A nanobody against a Capnocytophaga adhesin

The target was an adhesin from the bacterium Capnocytophaga, and the site was a stretch of beta strands with their adjoining loops.

Target sequence: MTSSIITNRIKVNIASGSNAQSDYVTLEKGRCIGVYYLPITSYEPENAVEISLRDPQGNVIIEPVDYRDYKHKGGGYVQGMKQVNFECNNNKFQVSILSDTALTSDLKGELVLLIQRDCLCDNNPQ

Starting nanobody: QVQLVESGGGVVQPGRSLRLSCAASGFTLDNGIMGWYRQAPGKQRELVASIDVFMGRITYADSVKGRFTISRDNSKNTMYLQMNSLKPEDTAVYYCATHYSDQDYENGEQHWGQGTQVTVSS

Folding the sequences together gives this model.
């Protein structure tokens, strides 16, 4: 059995004075096994900023939790990610990000999703 | 085209009520996150209230809890802000906004109304 690992990225982009983002994004076929937040700006809100993810059928697959739960926890690249387990099928998912107050600076970053694929046509030594 | 039009602003005395309306066209208020924001002169825009339509979650700023109520009417494609017990500190331009986009097309879209003035003075 051969598998490969790819990443998909969900942009986080909430301007100062706003509090929310709700975007569709296509996730490539595979099984998502981890996610972490990679900041672009240095701004770190001190209030609650909750991130959730819904599948193409509208089911909640990641319940709303504060963005700090997405911070990489160290101890190894995969091991330090937020552990998740859901199937992606090249269909649109919906990310929702909700701050309980308007942001005082721009919040920019990426959610980096680790997607495990079965690669039947490509034998990639690890 | 997505458009949001606010109405219902005005000049009122402290303790009175106003109801703001935000009528949407070019899309349906049935998905995403939407809300009311306000900006006083020389201040940053602040959240007043928001709805996550899919989760049914409503958020209020601490300064308006118990006095303001956000709601929507899908049959009229309109969002409302009922503002009771108005105070001089509520004086601001009030904006409605929706927050949704599709990242596959590399365009993030936030849609904002033009604003309606609310002035609370004795």
């Amino acid at each position: 059995m051969t598998s490969s690992i790819i990443t998909n990225r969900i942009k986080v982009n909430i301007a100062s004075g706003s509090n929310a983002q709700s975007d569709y994004v296509t996730l490539e076929k595979g099984r998502c096994i981890g996610v972490y937040y990679l900041p672009i700006t240095s701004y770190e809100p001190e209030n609650a900023v909750e991130i959730s993810l819904r599948d193409p059928q509208g089911n909640v697959i990641i319940e709303p939790v504060d963005y700090r739960d997405y911070k990489h926890k160290g101890g190894g690249y995969v091991q330090g990610m937020k552990q998740v387990n859901f199937e992606c099928n090249n269909n649109k998912f919906q990310v929702s990000i909700l701050s309980d107050t308007a942001l005082t600076s721009d919040l920019k970053g990426e959610l980096v999703l680790l997607i495990q694929r079965d690669c039947l046509c490509d034998n990639n030594p690890q | 085209q997505v458009q949001l039009v606010e109405s219902g602003g005005g000049v009122v005395q402290p303790g009175r009520s106003l109801r703001l309306s935000c009528a949407a066209s070019g899309f349906t208020l049935d998905n995403g996150i939407m809300g009311w924001y306000r900006q006083a002169p020389g201040k940053q825009r602040e959240l007043v209230a928001s709805i996550d339509v899919f989760m049914g979650r409503i958020t209020y700023a601490d300064s308006v809890k118990g006095r303001f109520t956000i709601s929507r009417d899908n049959s009229k494609n309109t969002m409302y802000l009922q503002m009771n017990s108005l105070k001089p500190e509520d004086t601001a331009v009030y904006y409605c906004a929706t927050h949704y986009s599709d990242q596959d097309y590399e365009n993030g879209e936030q849609h904002w109304g033009q604003g309606t003035q609310v002035t609370v003075s004795s």

Every structure and outcome here was computed, so the effects are plausible but untested by experiment. Numbering runs sequentially along each chain, without an antibody scheme.

The binder's CDR3 paired with the target backbone at Ser22 and Tyr24 and reached target Lys92, while CDR2 lay near target Glu50 and Arg54.

The first variant was N31G/M55A/D104N. Binder Asn31 had hydrogen-bonded to target Tyr24 and Gln94, Met55 had rested against target Val60 and Pro64, and Asp104 had bonded to target Thr26 and Lys92. The combination was predicted to be very damaging. No reliable pose emerged, and the three mutations' effects could not be separated.

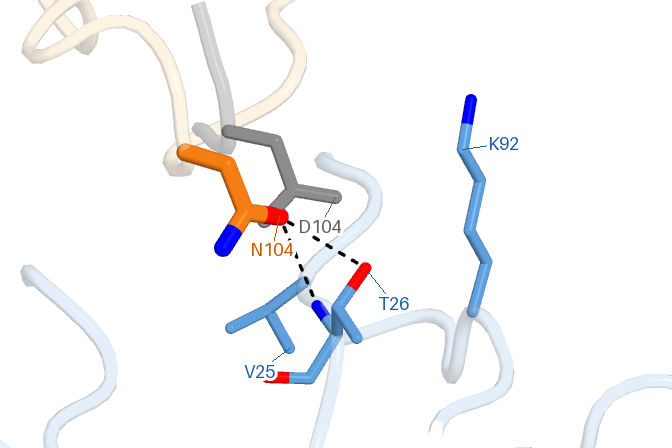
D104N beside target Val25, Thr26 and Lys92, with the old side chain gray, the new orange and target residues blue. The close-ups each come from a single predicted structure, whose polar contacts are dashed; a bond that most other predictions lack is treated as absent in the text.

H99F replaced a histidine that touched target Ala20 and paired with the backbone of Ser22. Predicted binding was essentially unchanged, and the starting design remained the incumbent. The phenylalanine lay against target Ser18 and Ala20, suggesting that either ring could fit.

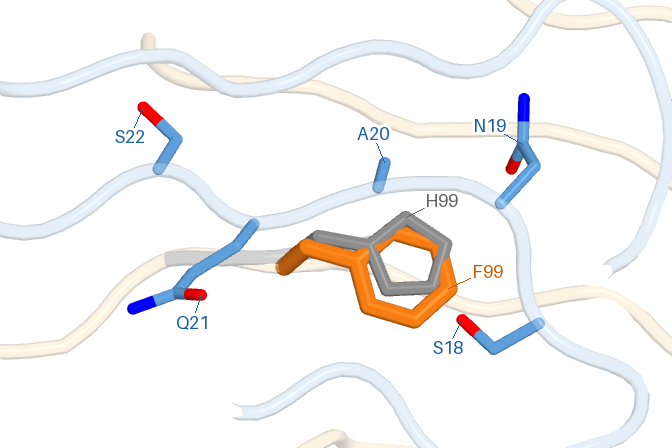
H99F beside target Ser18, Ala20 and Ser22.

Next came F54D/T59R/S101G. Binder Phe54 had leaned on target Arg54, Thr59 had touched target Asp100, and Ser101 had hydrogen-bonded along target Ser22 to Tyr24. This variant was predicted to strengthen binding and became the incumbent. Its Asp54 hydrogen-bonded to target Arg54 and Gln94, its Arg59 formed a salt bridge with target Glu50, and its Gly101 kept the backbone pairing. Better charge matching may have helped, although no mutation was isolated.

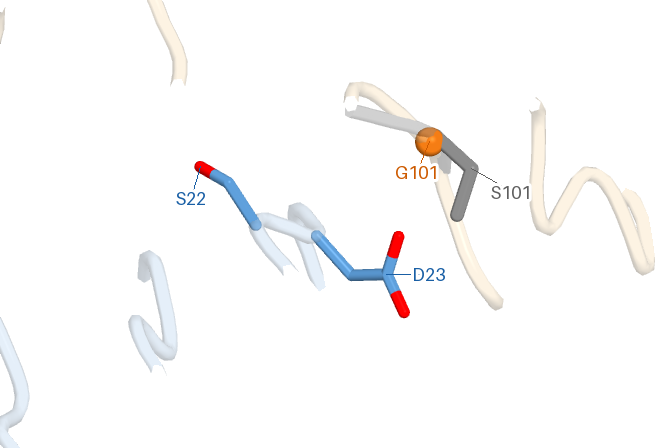
S101G beside target Ser22 and Asp23.

R57L/D104Y/Y105V removed the salt bridges from binder Arg57 to target Glu50 and from binder Asp104 to target Lys92, along with a tyrosine that grazed that lysine. By the model, it was far less likely to bind. It found no dependable placement, perhaps because both charge pairs were gone.

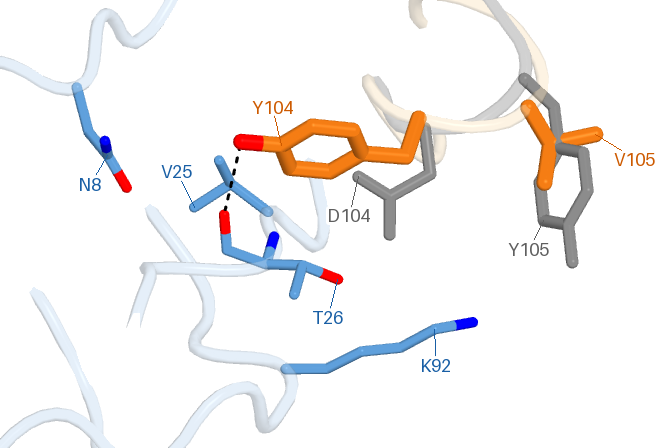
D104Y/Y105V near target Thr26 and Lys92.

In M55F/R59N/Q103D, the original methionine had touched target Arg54, Val60 and Pro64, the arginine had paired with target Glu50, and the glutamine had hydrogen-bonded to target Lys11, Asp23 and Tyr24. The mutations were predicted to weaken binding greatly. Binder Phe55 kept the packing, but Asn59 lost the salt bridge, and Asp103 traded its network for a bridge to target Lys92, apparently a poor exchange.

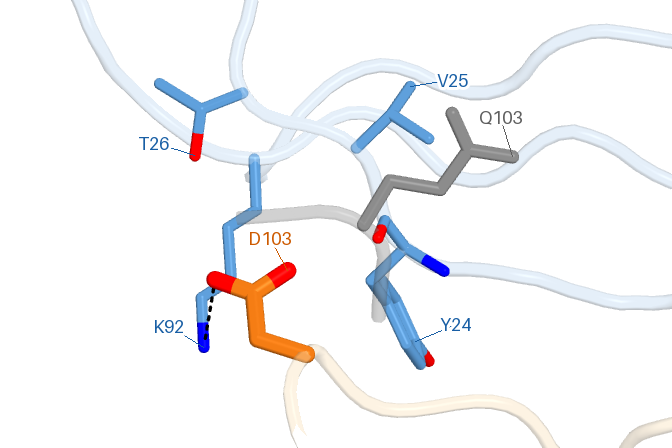
Q103D near target Tyr24 and Lys92, with the old binder overlaid on the new pose.

R59Y/Y100F/D104S changed the binder's Arg59 and Asp104, partners of target Glu50 and Lys92, and its Tyr100, which brushed target Ser22 and Asp23. The predicted effect was severely damaging. The complex could not be modelled with confidence, and lost salt bridges were again a possible cause.

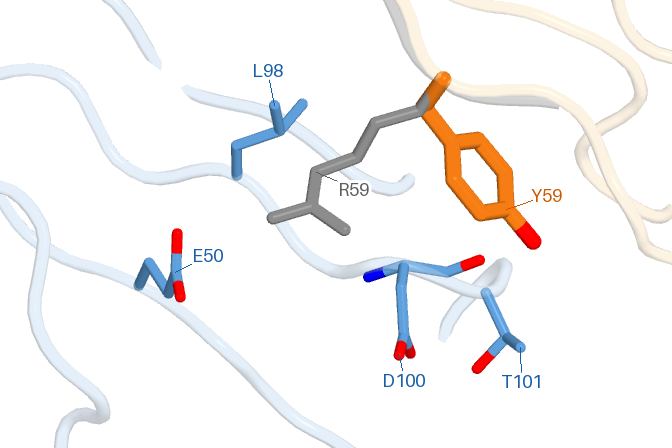
R59Y near target Glu50, Leu98 and Asp100, overlaid on the earlier design's pose.

Y100R/G101L/D102A altered that same tyrosine, the strand-pairing glycine, and an aspartate that lay against target Tyr24 and bridged to Lys92. Binding became much less likely, by the model. With no trustworthy pose, crowding by leucine and loss of the charge were only candidate explanations.

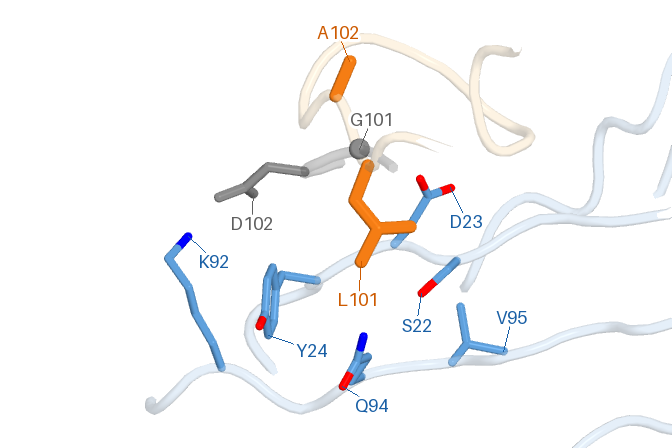
G101L/D102A near target Ser22, Tyr24 and Lys92, overlaid on the earlier design's pose.

D102M changed only that aspartate, the partner of target Tyr24 and Lys92. It was predicted to weaken binding sharply. Methionine merely skimmed target Asp23 and Tyr24, and binder Asp104 lost its bond to the target Thr26 backbone. The carboxylate probably helped seat the surrounding loop, which a neutral side chain could not do.

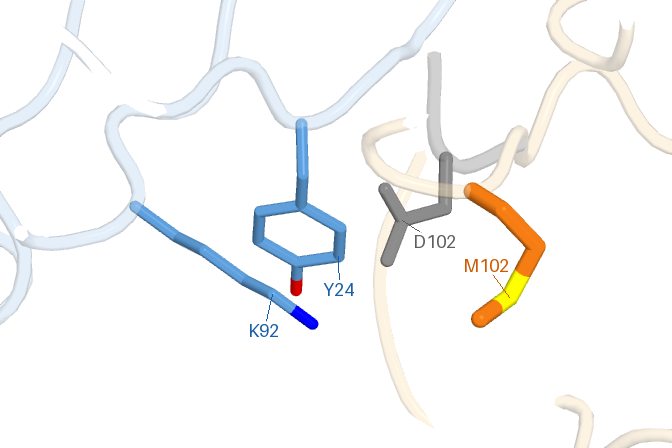
D102M beside target Tyr24 and Lys92.

G32A added a methyl group to a CDR1 glycine in faint contact with target Ser22 and Gln94. The mutation was predicted to be damaging. Alanine's own contacts were just as faint, but others shifted: binder Ser50 gained a bond to target Asn19, while binder Asp54 lost its bond to target Gln94. The methyl may have nudged neighbouring loops.

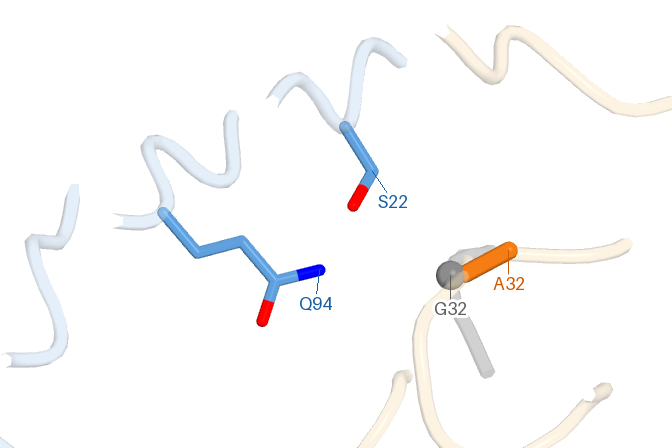
G32A beside target Ser22 and Gln94.

M55F/G101N/Q103D replaced the methionine on target Val60 and Pro64, together with the glycine and glutamine that gripped the target strand around Asp23. By the model, this variant was far less likely to bind. Its placement was uncertain, and disturbed strand pairing was one possible reason.

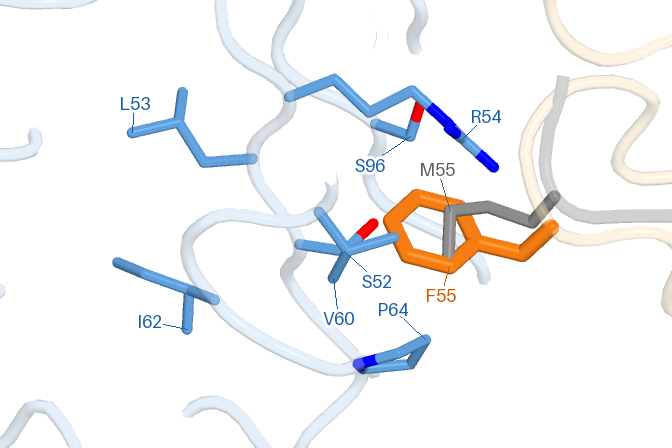
M55F among target Ser52, Arg54, Val60 and Pro64.

D54N neutralised the binder aspartate that contacted target Arg54 and Gln94. It was predicted to be advantageous and was carried forward as the incumbent. Asparagine still touched that arginine and bonded to Gln94, while binder Asn31 regained hydrogen bonds to target Tyr24 and Gln94. A negative charge thus seemed unnecessary here, and the amide perhaps suited the local hydrogen bonding better.

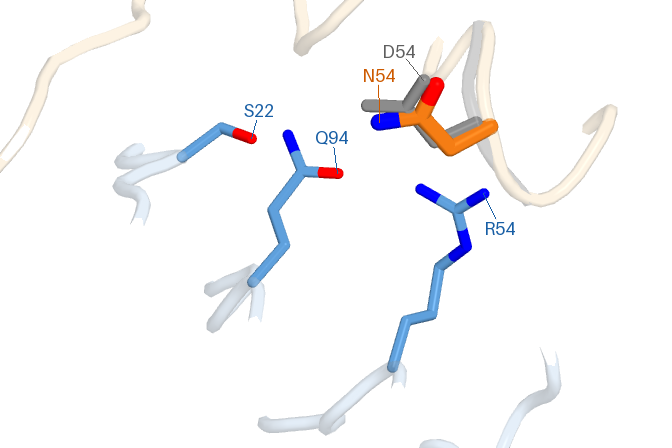
D54N beside target Ser22, Arg54 and Gln94.

G32Y put an aromatic ring on the glycine near target Ser22 and Gln94. A large weakening of binding was predicted. Tyrosine found no lasting partner, and binder Asn31 exchanged its side-chain bonds for a backbone bond to target Gln94. Together with the alanine result, this suggested that the loop needed glycine's size or flexibility.

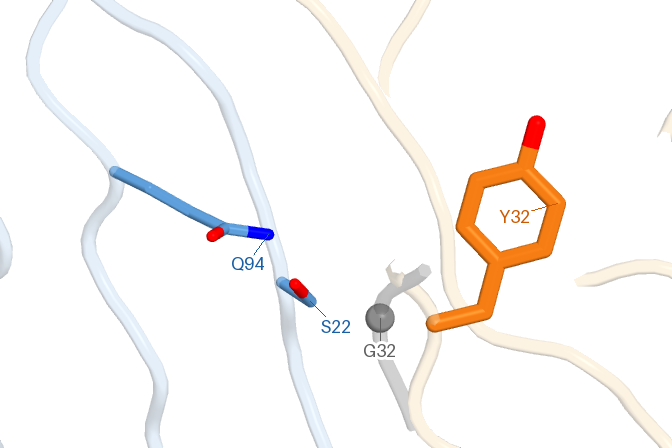
G32Y beside target Ser22 and Gln94.

S50R lengthened a CDR2 residue that had scarcely reached target Asn19 and Leu98. It was predicted to be highly damaging. Arginine lay against target Leu98, and binder Arg45 lost contact with target Gly17. A bulky charge beside leucine may have been costly, though these modest contact changes did not explain so large an effect.

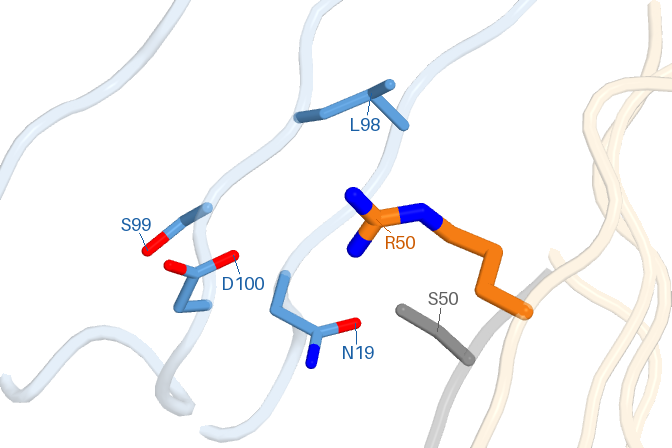
S50R near target Asn19, Leu98 and Asp100.

I33G/S50D/D104I changed that serine, an isoleucine nestled against target Ala20, Ser22 and Leu98, and the aspartate holding target Thr26 and Lys92. The model made this variant much less likely to bind. No convincing pose formed, possibly reflecting lost packing as well as lost polar bonds.

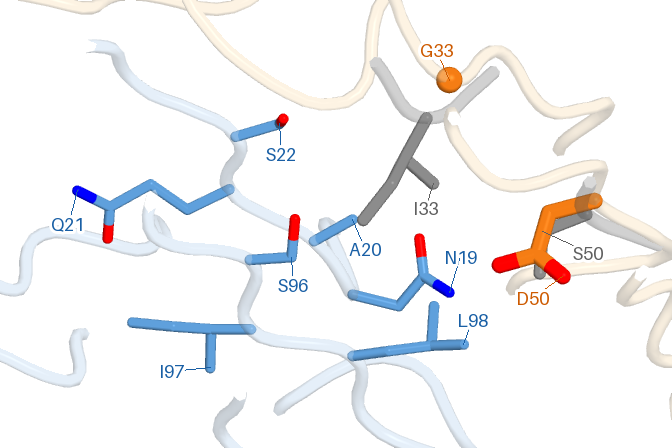
I33G/S50D near target Asn19, Ala20 and Leu98, overlaid on the earlier design's pose.

Q103D alone replaced the glutamine that spanned target Lys11 and Asp23 to Val25. It was predicted to weaken binding greatly. Aspartate only grazed target Tyr24 to Thr26, binder Gly101 lost its bond to target Asp23, and binder Asp104 lost its salt bridge. The shorter acid, unable to donate side-chain hydrogen bonds and perhaps repelled by target Asp23, seemed to loosen the loop.

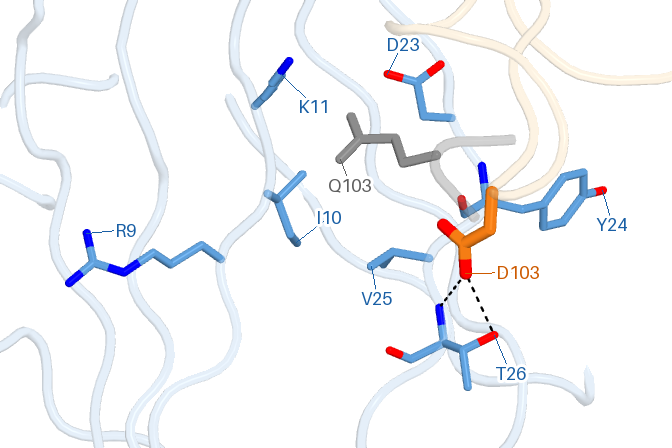
Q103D among target Lys11, Asp23, Tyr24 and Val25.

The best design was therefore F54N/T59R/S101G relative to the start. By the model it was far more likely to bind, with a confidently predicted interface.

Final sequence: QVQLVESGGGVVQPGRSLRLSCAASGFTLDNGIMGWYRQAPGKQRELVASIDVNMGRIRYADSVKGRFTISRDNSKNTMYLQMNSLKPEDTAVYYCATHYGDQDYENGEQHWGQGTQVTVSS

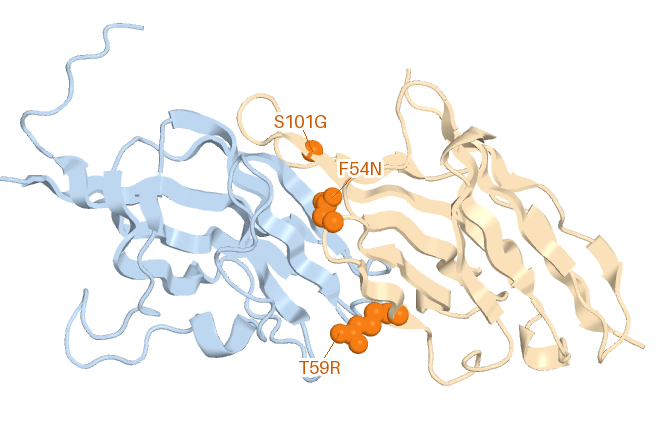
The final complex, with the target pale blue, the binder pale orange and side chains differing from the start as orange spheres.

Overall, the predictions favored a CDR3 paired with the target strand from Ser22 to Tyr24, with binder Gly101 along it, the amide of Gln103 reaching target Lys11 and Asp23, and binder Asp102 and Asp104 meeting target Lys92. Single mutations supported Asp102 and Gln103, whereas Gly101 and Asp104 were only tested in combinations.

Elsewhere on the binder, they favored a neutral amide at 54 and glycine at 32. Less directly, they supported arginines at 57 and 59 facing target Glu50, and hydrophobic packing by binder Ile33 and Met55. Binder position 99 tolerated phenylalanine. The changes to avoid were added bulk at 32, arginine at 50, aspartate at 103, and removal of the acids that met target Lys92.